Minibinder variants against a bacterial CBS domain-containing protein

A tyrosine on a helix near the target's C-terminus was the landmark of this site, lying against both helices of the 63-residue starting binder. The target was a bacterial CBS domain-containing protein, possibly just one domain of it. All structures and effects below were computed, and none was measured in an experiment.

Target sequence: MKLIELLEKKQNTEIYKINMNKTVRDAIEMFNKLRIGSLIVEDNNSKLQGIVTERDVLYKCDSYDGNPKDMKIADIMTPKEELFIATKDERLNYAMRVMTNKRVRHLPIIDEDEDRLLGILSIGDILKEVFEESEAEVKVLREYIKNPYGINI

Starting binder: SKERFARLIAVLMKLYARVKRRAKEEEEGGGEDSEEEIEELEAVMELLEDLFEEVVEHFKEQQ

Predicted structure:
Amino acid sequence: MKLIELLEKKQNTEIYKINMNKTVRDAIEMFNKLRIGSLIVEDNNSKLQGIVTERDVLYKCDSYDGNPKDMKIADIMTPKEELFIATKDERLNYAMRVMTNKRVRHLPIIDEDEDRLLGILSIGDILKEVFEESEAEVKVLREYIKNPYGINI
Amino acid sequence: SKERFARLIAVLMKLYARVKRRAKEEEEGGGEDSEEEIEELEAVMELLEDLFEEVVEHFKEQQ
């Protein structure tokens, strides 16, 4: 199965994006309201710039001279050059191998011709595809993957 | 929370046992498509093992 096929199946309802010039305050608001632990960071042209997580907020805001919530997301995010990504034509086994070996739980999927984000696959999406008859168990894991810390700021 | 940890571990063990059983059944069936399916199921088992380790470490930090 190609990754684009899985993206199309999931009916992509959970991609949450934020502009790189927004603040940590804005990201925390979204984490809390949507009960999620990560956001895609884009520039003004909707080009992928990175990913920001609850962990980034917890561990990267301590050196700021002002209020940590006024920091820019661009300053604490994982930039795209450090991300592990896959192209739309990669297969499911490749995604699982990357997620395991690199210890990442989400994998951005791009159209390499356009350098454009098509979606994000999570371990939960893969588990749903593999374990069709295990909806309750998969849901528990998907909620953990989506919001591992359960932070409500 | 201790309850959230226990539930995550139980779910992971349950899914792992299911995948392991499916891999054994596929191995006994034989055939060319069986080898590719077994590799996929083994990749799922490795993914679940890695997630298990993460969950254990995550809740250790929370004591």

Edits are always in the binder, and residues numbered up to 63 are the binder's unless I say otherwise. Higher numbers belong to the target, including that tyrosine, Tyr144. Each variant was made from the best design so far, which I call the baseline.

1. With E53N adopted, the target was predicted to be held about equally tightly. Glu53, on helix 2, only grazed the target's Arg103, and Asn53 had no lasting contact. Removing so marginal a charge apparently cost little. The starting design remained the baseline.

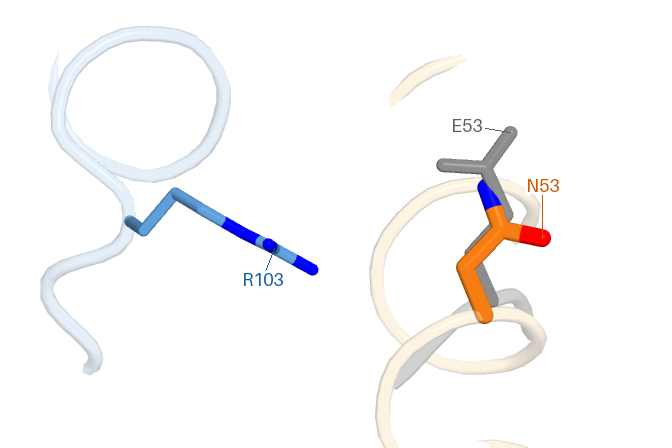
E53N near the target's Arg103, with the old side chain in gray, the new one in orange and target residues in blue. Here and below, any dashes link polar atoms that lie close in one sampled model; the text counts only contacts that most of the models share.

2. Consider L47N. The predicted affinity fell far below the baseline's, and the edit was dropped. Leu47, in the middle of helix 2, had rested on the target's Met96 and Ile123, whereas the Asn variant could not be placed reliably. A polar amide probably suited this greasy patch poorly, having to shed water with no hydrogen bond partner in return.

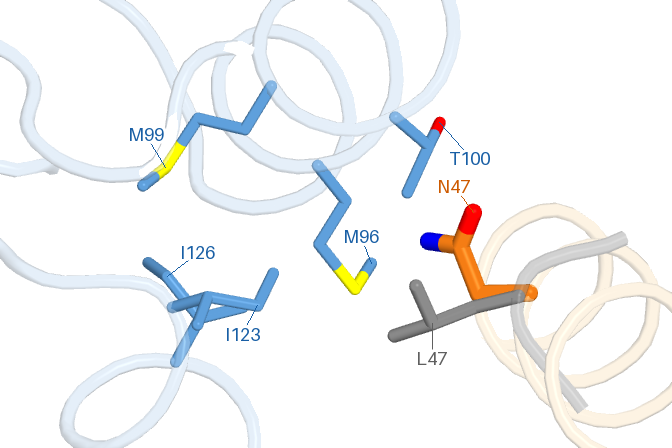
L47N with the target's Met96, Met99, Thr100, Ile123 and Ile126.

3. Upon R18K+L51W+F59M, the complex was predicted to form less readily. Arg18 had hydrogen-bonded to Ser134 and paired with Glu137, Leu51 had lain against Leu141 and Tyr144, and the binder's Phe59 had no regular partner. The variant's position on the target was uncertain. Tryptophan may have been too bulky at 51, but the three edits could not be separated, and none was kept.

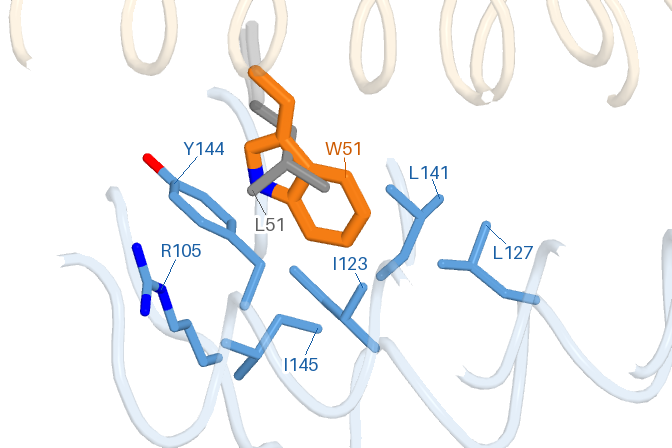
L51W with the target's Arg105, Ile123, Leu127, Leu141, Tyr144 and Ile145.

4. Relative to the baseline, D50Y strengthened the predicted association. Asp50 had touched Thr100 and formed salt bridges with Arg103 and Arg105. Tyr50 gave up those bridges but packed against Met99, Thr100, Arg103, Val104 and Ile123, and hydrogen-bonded to the backbone of Arg103 and Val104. Leu51 also reached Ile123, while Arg22 lost a hydrogen bond to the Val130 backbone and Glu54 its packing on Tyr144. A ring covering nonpolar surface, tipped with a hydroxyl, seemed worth more here than exposed charge pairs. This became the baseline.

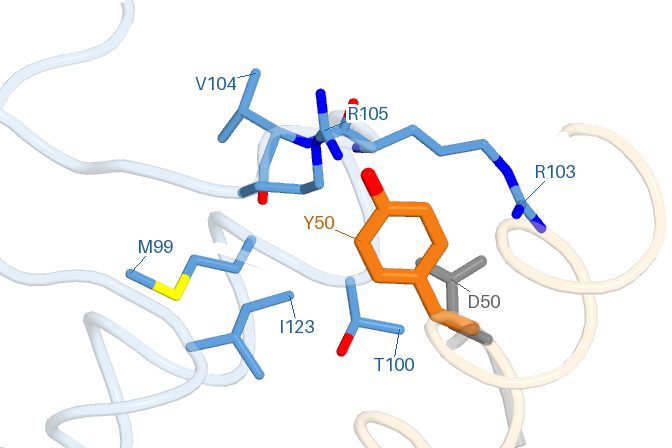
D50Y with the target's Met99, Thr100, Arg103, Val104, Arg105 and Ile123.

5. With L48P+L51Q+E61Q, the modelled hold on the target was far weaker, so the baseline stayed. Leu48 had contacted Leu127 and Phe131, Leu51 had contacted Ile123, Leu141 and Ile145, and Glu61 had hydrogen-bonded to the target's Tyr59. No trustworthy binding arrangement emerged. Proline tends to break helices and glutamine is a poor match for a hydrophobic surface, so either could have contributed.

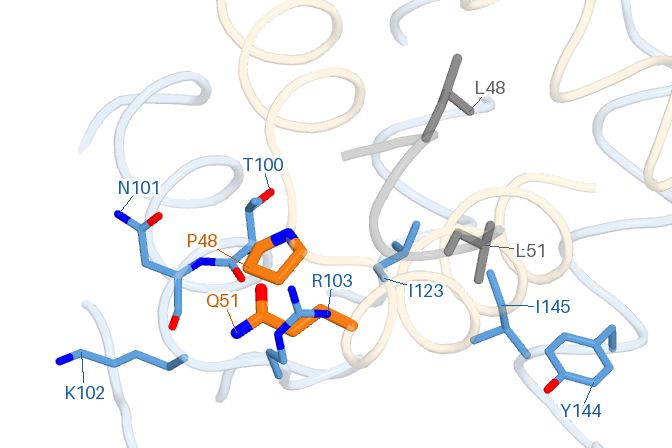
L51Q and L48P, laid onto the earlier design's pose, with target residues including Thr100, Arg103, Ile123, Tyr144 and Ile145.

6. Take V11Q. The computed affinity was neither clearly raised nor lowered, and Val11 was retained. On helix 1, it touched Glu137, Val140 and Leu141. Gln11 kept the first two, and Leu15 picked up Val138. Position 11 probably lay near enough to solvent to accept a polar side chain.

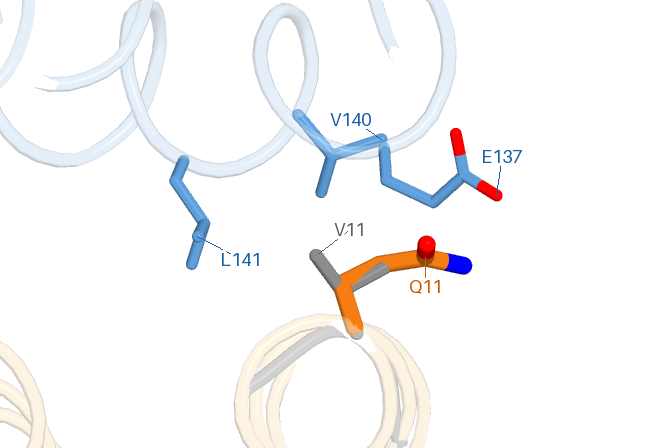
V11Q with the target's Glu137, Val140 and Leu141.

7. Upon V19A, the complex was predicted to form more readily, giving a new baseline. Both valine and alanine touched the target's Phe131, so the local contact did not explain the gain. Elsewhere, Arg22 regained its hydrogen bond to the Val130 backbone and Glu36 formed a salt bridge with Arg91. The smaller, more helix-friendly alanine may have let this end of the binder settle better.

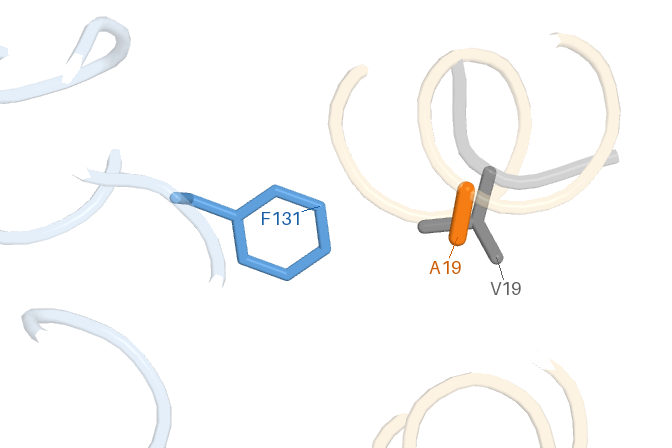
V19A beside the target's Phe131.

8. Compared with the baseline, R4F+F5Y+E46L weakened the predicted association and was discarded. Phe4 traded arginine's hydrogen bond to the Pro148 backbone for packing on Tyr144. Position 5, previously without a steady partner, took over that bond as tyrosine and also touched Tyr144. Leu46 merely brushed Thr100, where Glu46 had paired with Arg97. Ala43 and Glu54 gained contacts, but Val11, Leu15 and Leu51 lost theirs with Val140, Glu137 and Leu141, respectively. The lost salt bridge or looser central packing could have been responsible, though no single edit could be blamed.

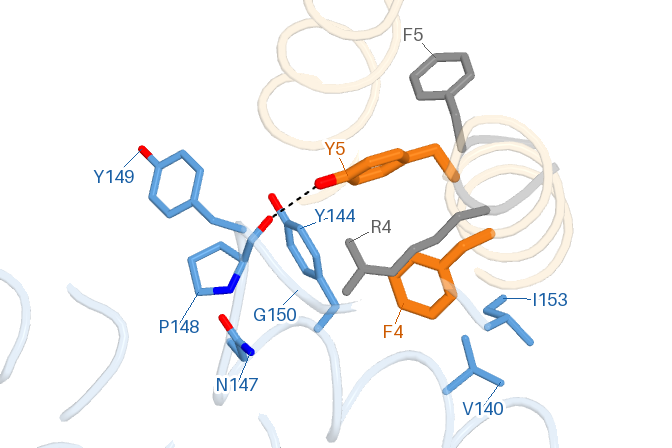
R4F and F5Y with target residues including Val140, Tyr144, Asn147, Pro148 and Tyr149.

9. With R4Y, the target was expected to be held about as tightly as before. Tyr4 lost the hydrogen bond to the Pro148 backbone and only skimmed Tyr144, while His58 gained a hydrogen bond to Tyr144. The arginine's bond thus appeared replaceable, but the baseline was unchanged.

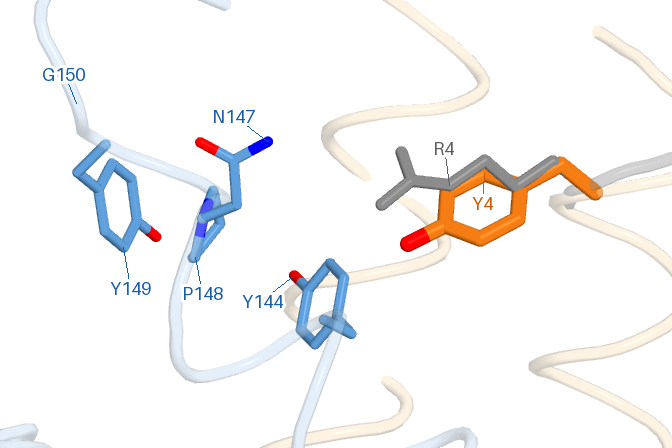
R4Y with the target's Tyr144 and Asn147 to Gly150.

10. Consider E54W. Predicted affinity stayed about level, and the edit was not carried forward. Glu54 had a salt bridge with Arg105, whereas Trp54 lay against Arg105, Tyr144 and Ile145. Arg4, Leu47 and Tyr50 each added a contact too. The extra packing plausibly just offset the lost charge pair.

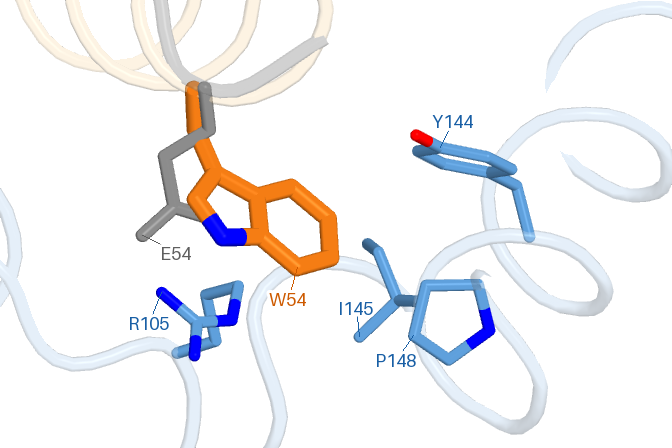
E54W with the target's Arg105, Tyr144, Ile145 and Pro148.

11. Upon E40D+H58D+K60R, the modelled complex formed more readily, and all three edits entered the baseline. Glu40 had only grazed Leu92, Asn93 and Met96. The shorter Asp40 hydrogen-bonded to the side chain and backbone of Asn93 and packed against Met96. His58 had sat against Tyr144, Pro148 and Tyr149, with a hydrogen bond to the Pro148 backbone. Asp58 kept Tyr149, formed a salt bridge with Arg105 and hydrogen-bonded to the target's Tyr59 and Tyr144. Position 60 had no steady contact either way.

Elsewhere, Ala43 reached Asn93, the backbone at Glu54 and Val55 bonded to Tyr144, and Leu48 lost Leu127. Short carboxylates facing hydrogen bond donors offered a likely explanation, but neither aspartate was tested alone.

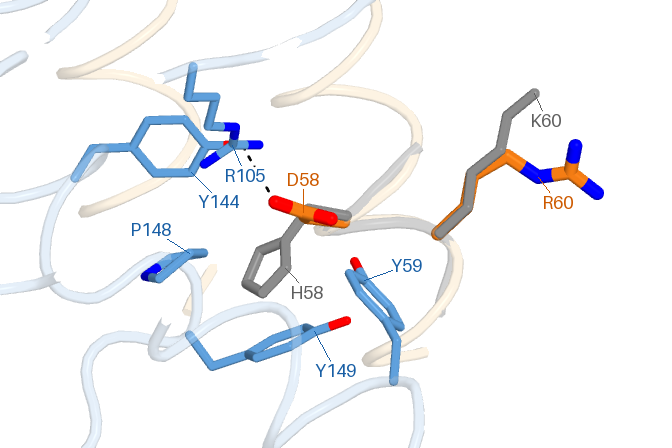
H58D and K60R with the target's Tyr59, Arg105, Tyr144, Pro148 and Tyr149.

12. Relative to the baseline, K14R left the predicted association essentially unaltered. Lys14 had packed against Glu137 and formed a salt bridge with it, while Arg14 hardly reached it. That pair seemed to contribute little, perhaps because Arg18 also engaged Glu137. Lysine stayed.

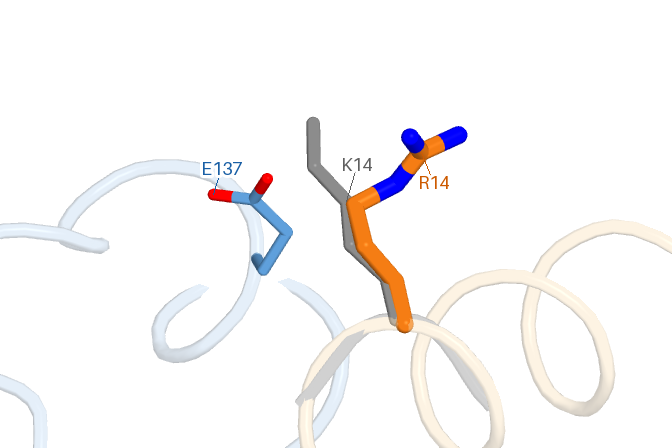
K14R beside the target's Glu137.

13. With F5Y+L12S+E54L, the computed grip on the target was about the same, and the baseline stood. Tyr5 brushed Pro148 and Tyr149, where Phe5 had no steady contact, and Ser12 nearly lost leucine's contact with Leu141. Leu54 exchanged salt bridges to the target's Arg55 and Arg105 for packing on Arg105, keeping the backbone bond to Tyr144. Leu8, Leu48 and Tyr50 gained contacts that may have compensated. As with tryptophan, position 54 appeared to manage without a charge.

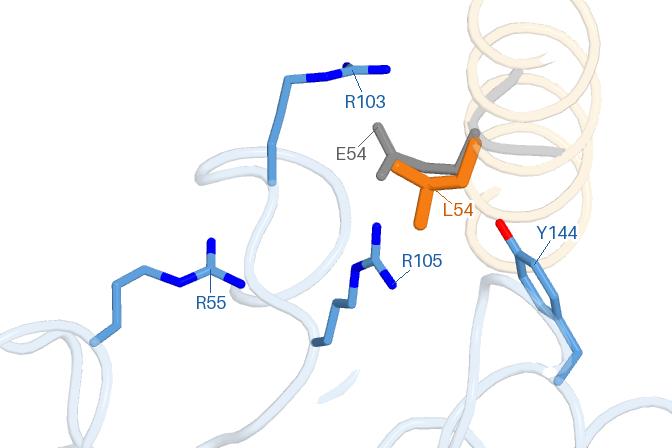
E54L with the target's Arg55, Arg103, Arg105 and Tyr144.

14. Take R4M+L8V+R18L. The predicted affinity was neither raised nor lowered appreciably, so these edits were left out. Met4 lost arginine's bonds to the Asn147 and Pro148 backbone and its contact with Gly150. Val8 still touched Tyr144, and Leu18 swapped polar contacts with Ser134 and Glu137 for packing on Phe131. Val55 also lost its backbone bond to Tyr144, and Asp58 its contact with Tyr149. Either these interactions were modest or the new hydrophobic contact made up for them.

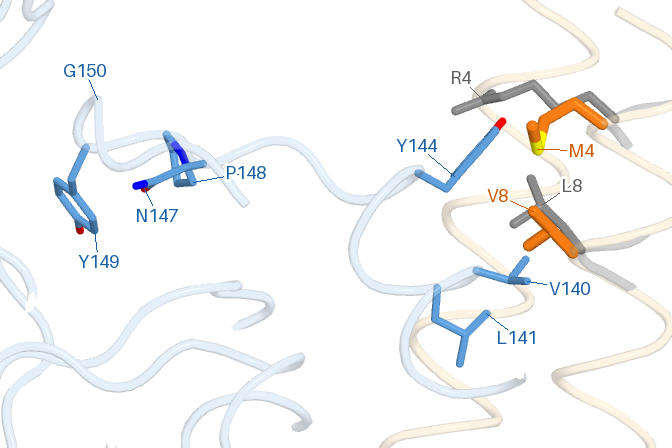
R4M and L8V with target residues including Val140, Leu141, Tyr144, Asn147 and Pro148.

15. Upon R4Y, now in the baseline carrying Asp40 and Asp58, the complex was predicted to form about as readily. Tyr4 gave up the backbone bonds to Asn147 and Pro148 and rested on Tyr149 and Gly150. Packing on this loop seemed a fair substitute, but Arg4 was kept.

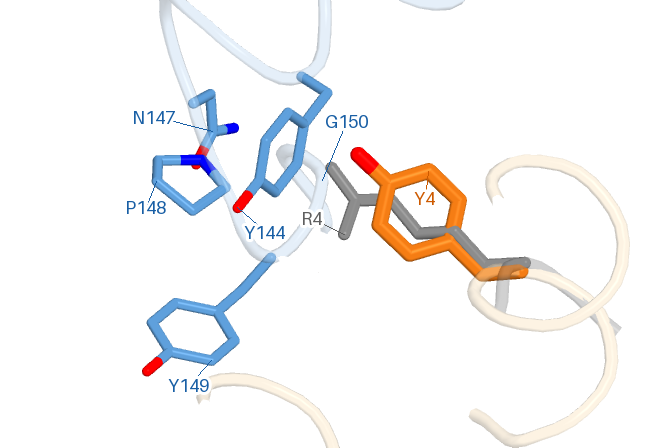
R4Y with the target's Tyr144, Asn147, Pro148, Tyr149 and Gly150.

16. Against the baseline, R4F greatly weakened the predicted association and was rejected. Arg4 had engaged Asn147, Pro148 and Gly150, and the Phe variant had no dependable placement. The lost hydrogen bonds could not account for this, since the Tyr and Met variants lost them without penalty. Phenylalanine also appeared in the weaker variant 8, but the contacts did not reveal why it fared badly.

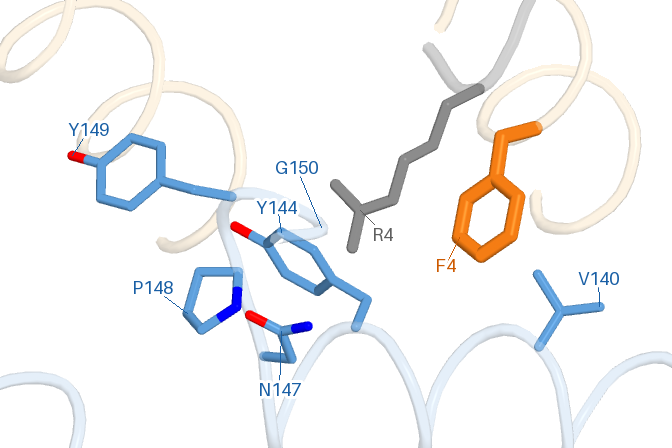
R4F, laid onto the earlier design's pose, with the target's Val140, Tyr144 and Asn147 to Gly150.

The best design overall was variant 11, which carried V19A+E40D+D50Y+H58D+K60R. It was predicted to bind far better than the start, with a confidently modelled interface.

Final binder: SKERFARLIAVLMKLYARAKRRAKEEEEGGGEDSEEEIEDLEAVMELLEYLFEEVVEDFREQQ

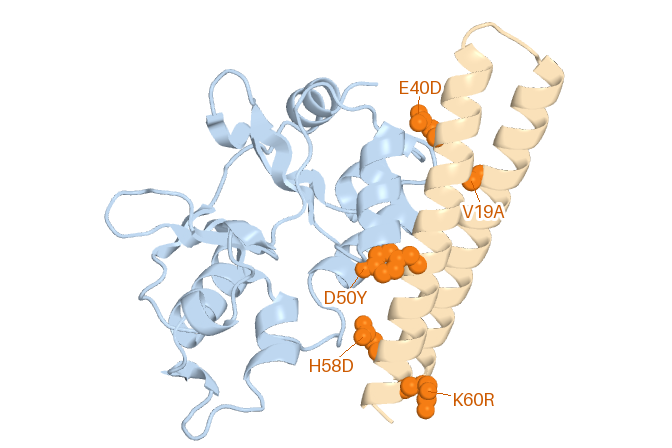
The whole final complex, with the target in pale blue, the binder in pale orange and side chains that differ from the start as orange spheres.

For this target, the predictions favored a hydrophobic center on helix 2, with Val44, Leu47, Leu48 and Leu51 covering the target's Met96, Ile123, Val130, Phe131 and Ile145. Of these, only Leu47 was tested alone. The clearest single-edit gains came from tyrosine at 50, packing on Thr100 and Ile123 while bonding to the Arg103 backbone, and from a small alanine at 19, beside Phe131. Aspartates at 40 and 58, facing Asn93 and the Arg105 and Tyr144 cluster, were favored as part of a combination.

Positions 11, 14, 53 and 54 tolerated the replacements tried, as did 8, 12 and 18 within combined variants, and position 4 accepted arginine, tyrosine or methionine. The predictions argued against a polar residue at 47 and phenylalanine at 4 and, less certainly, against proline at 48 and tryptophan or glutamine at 51.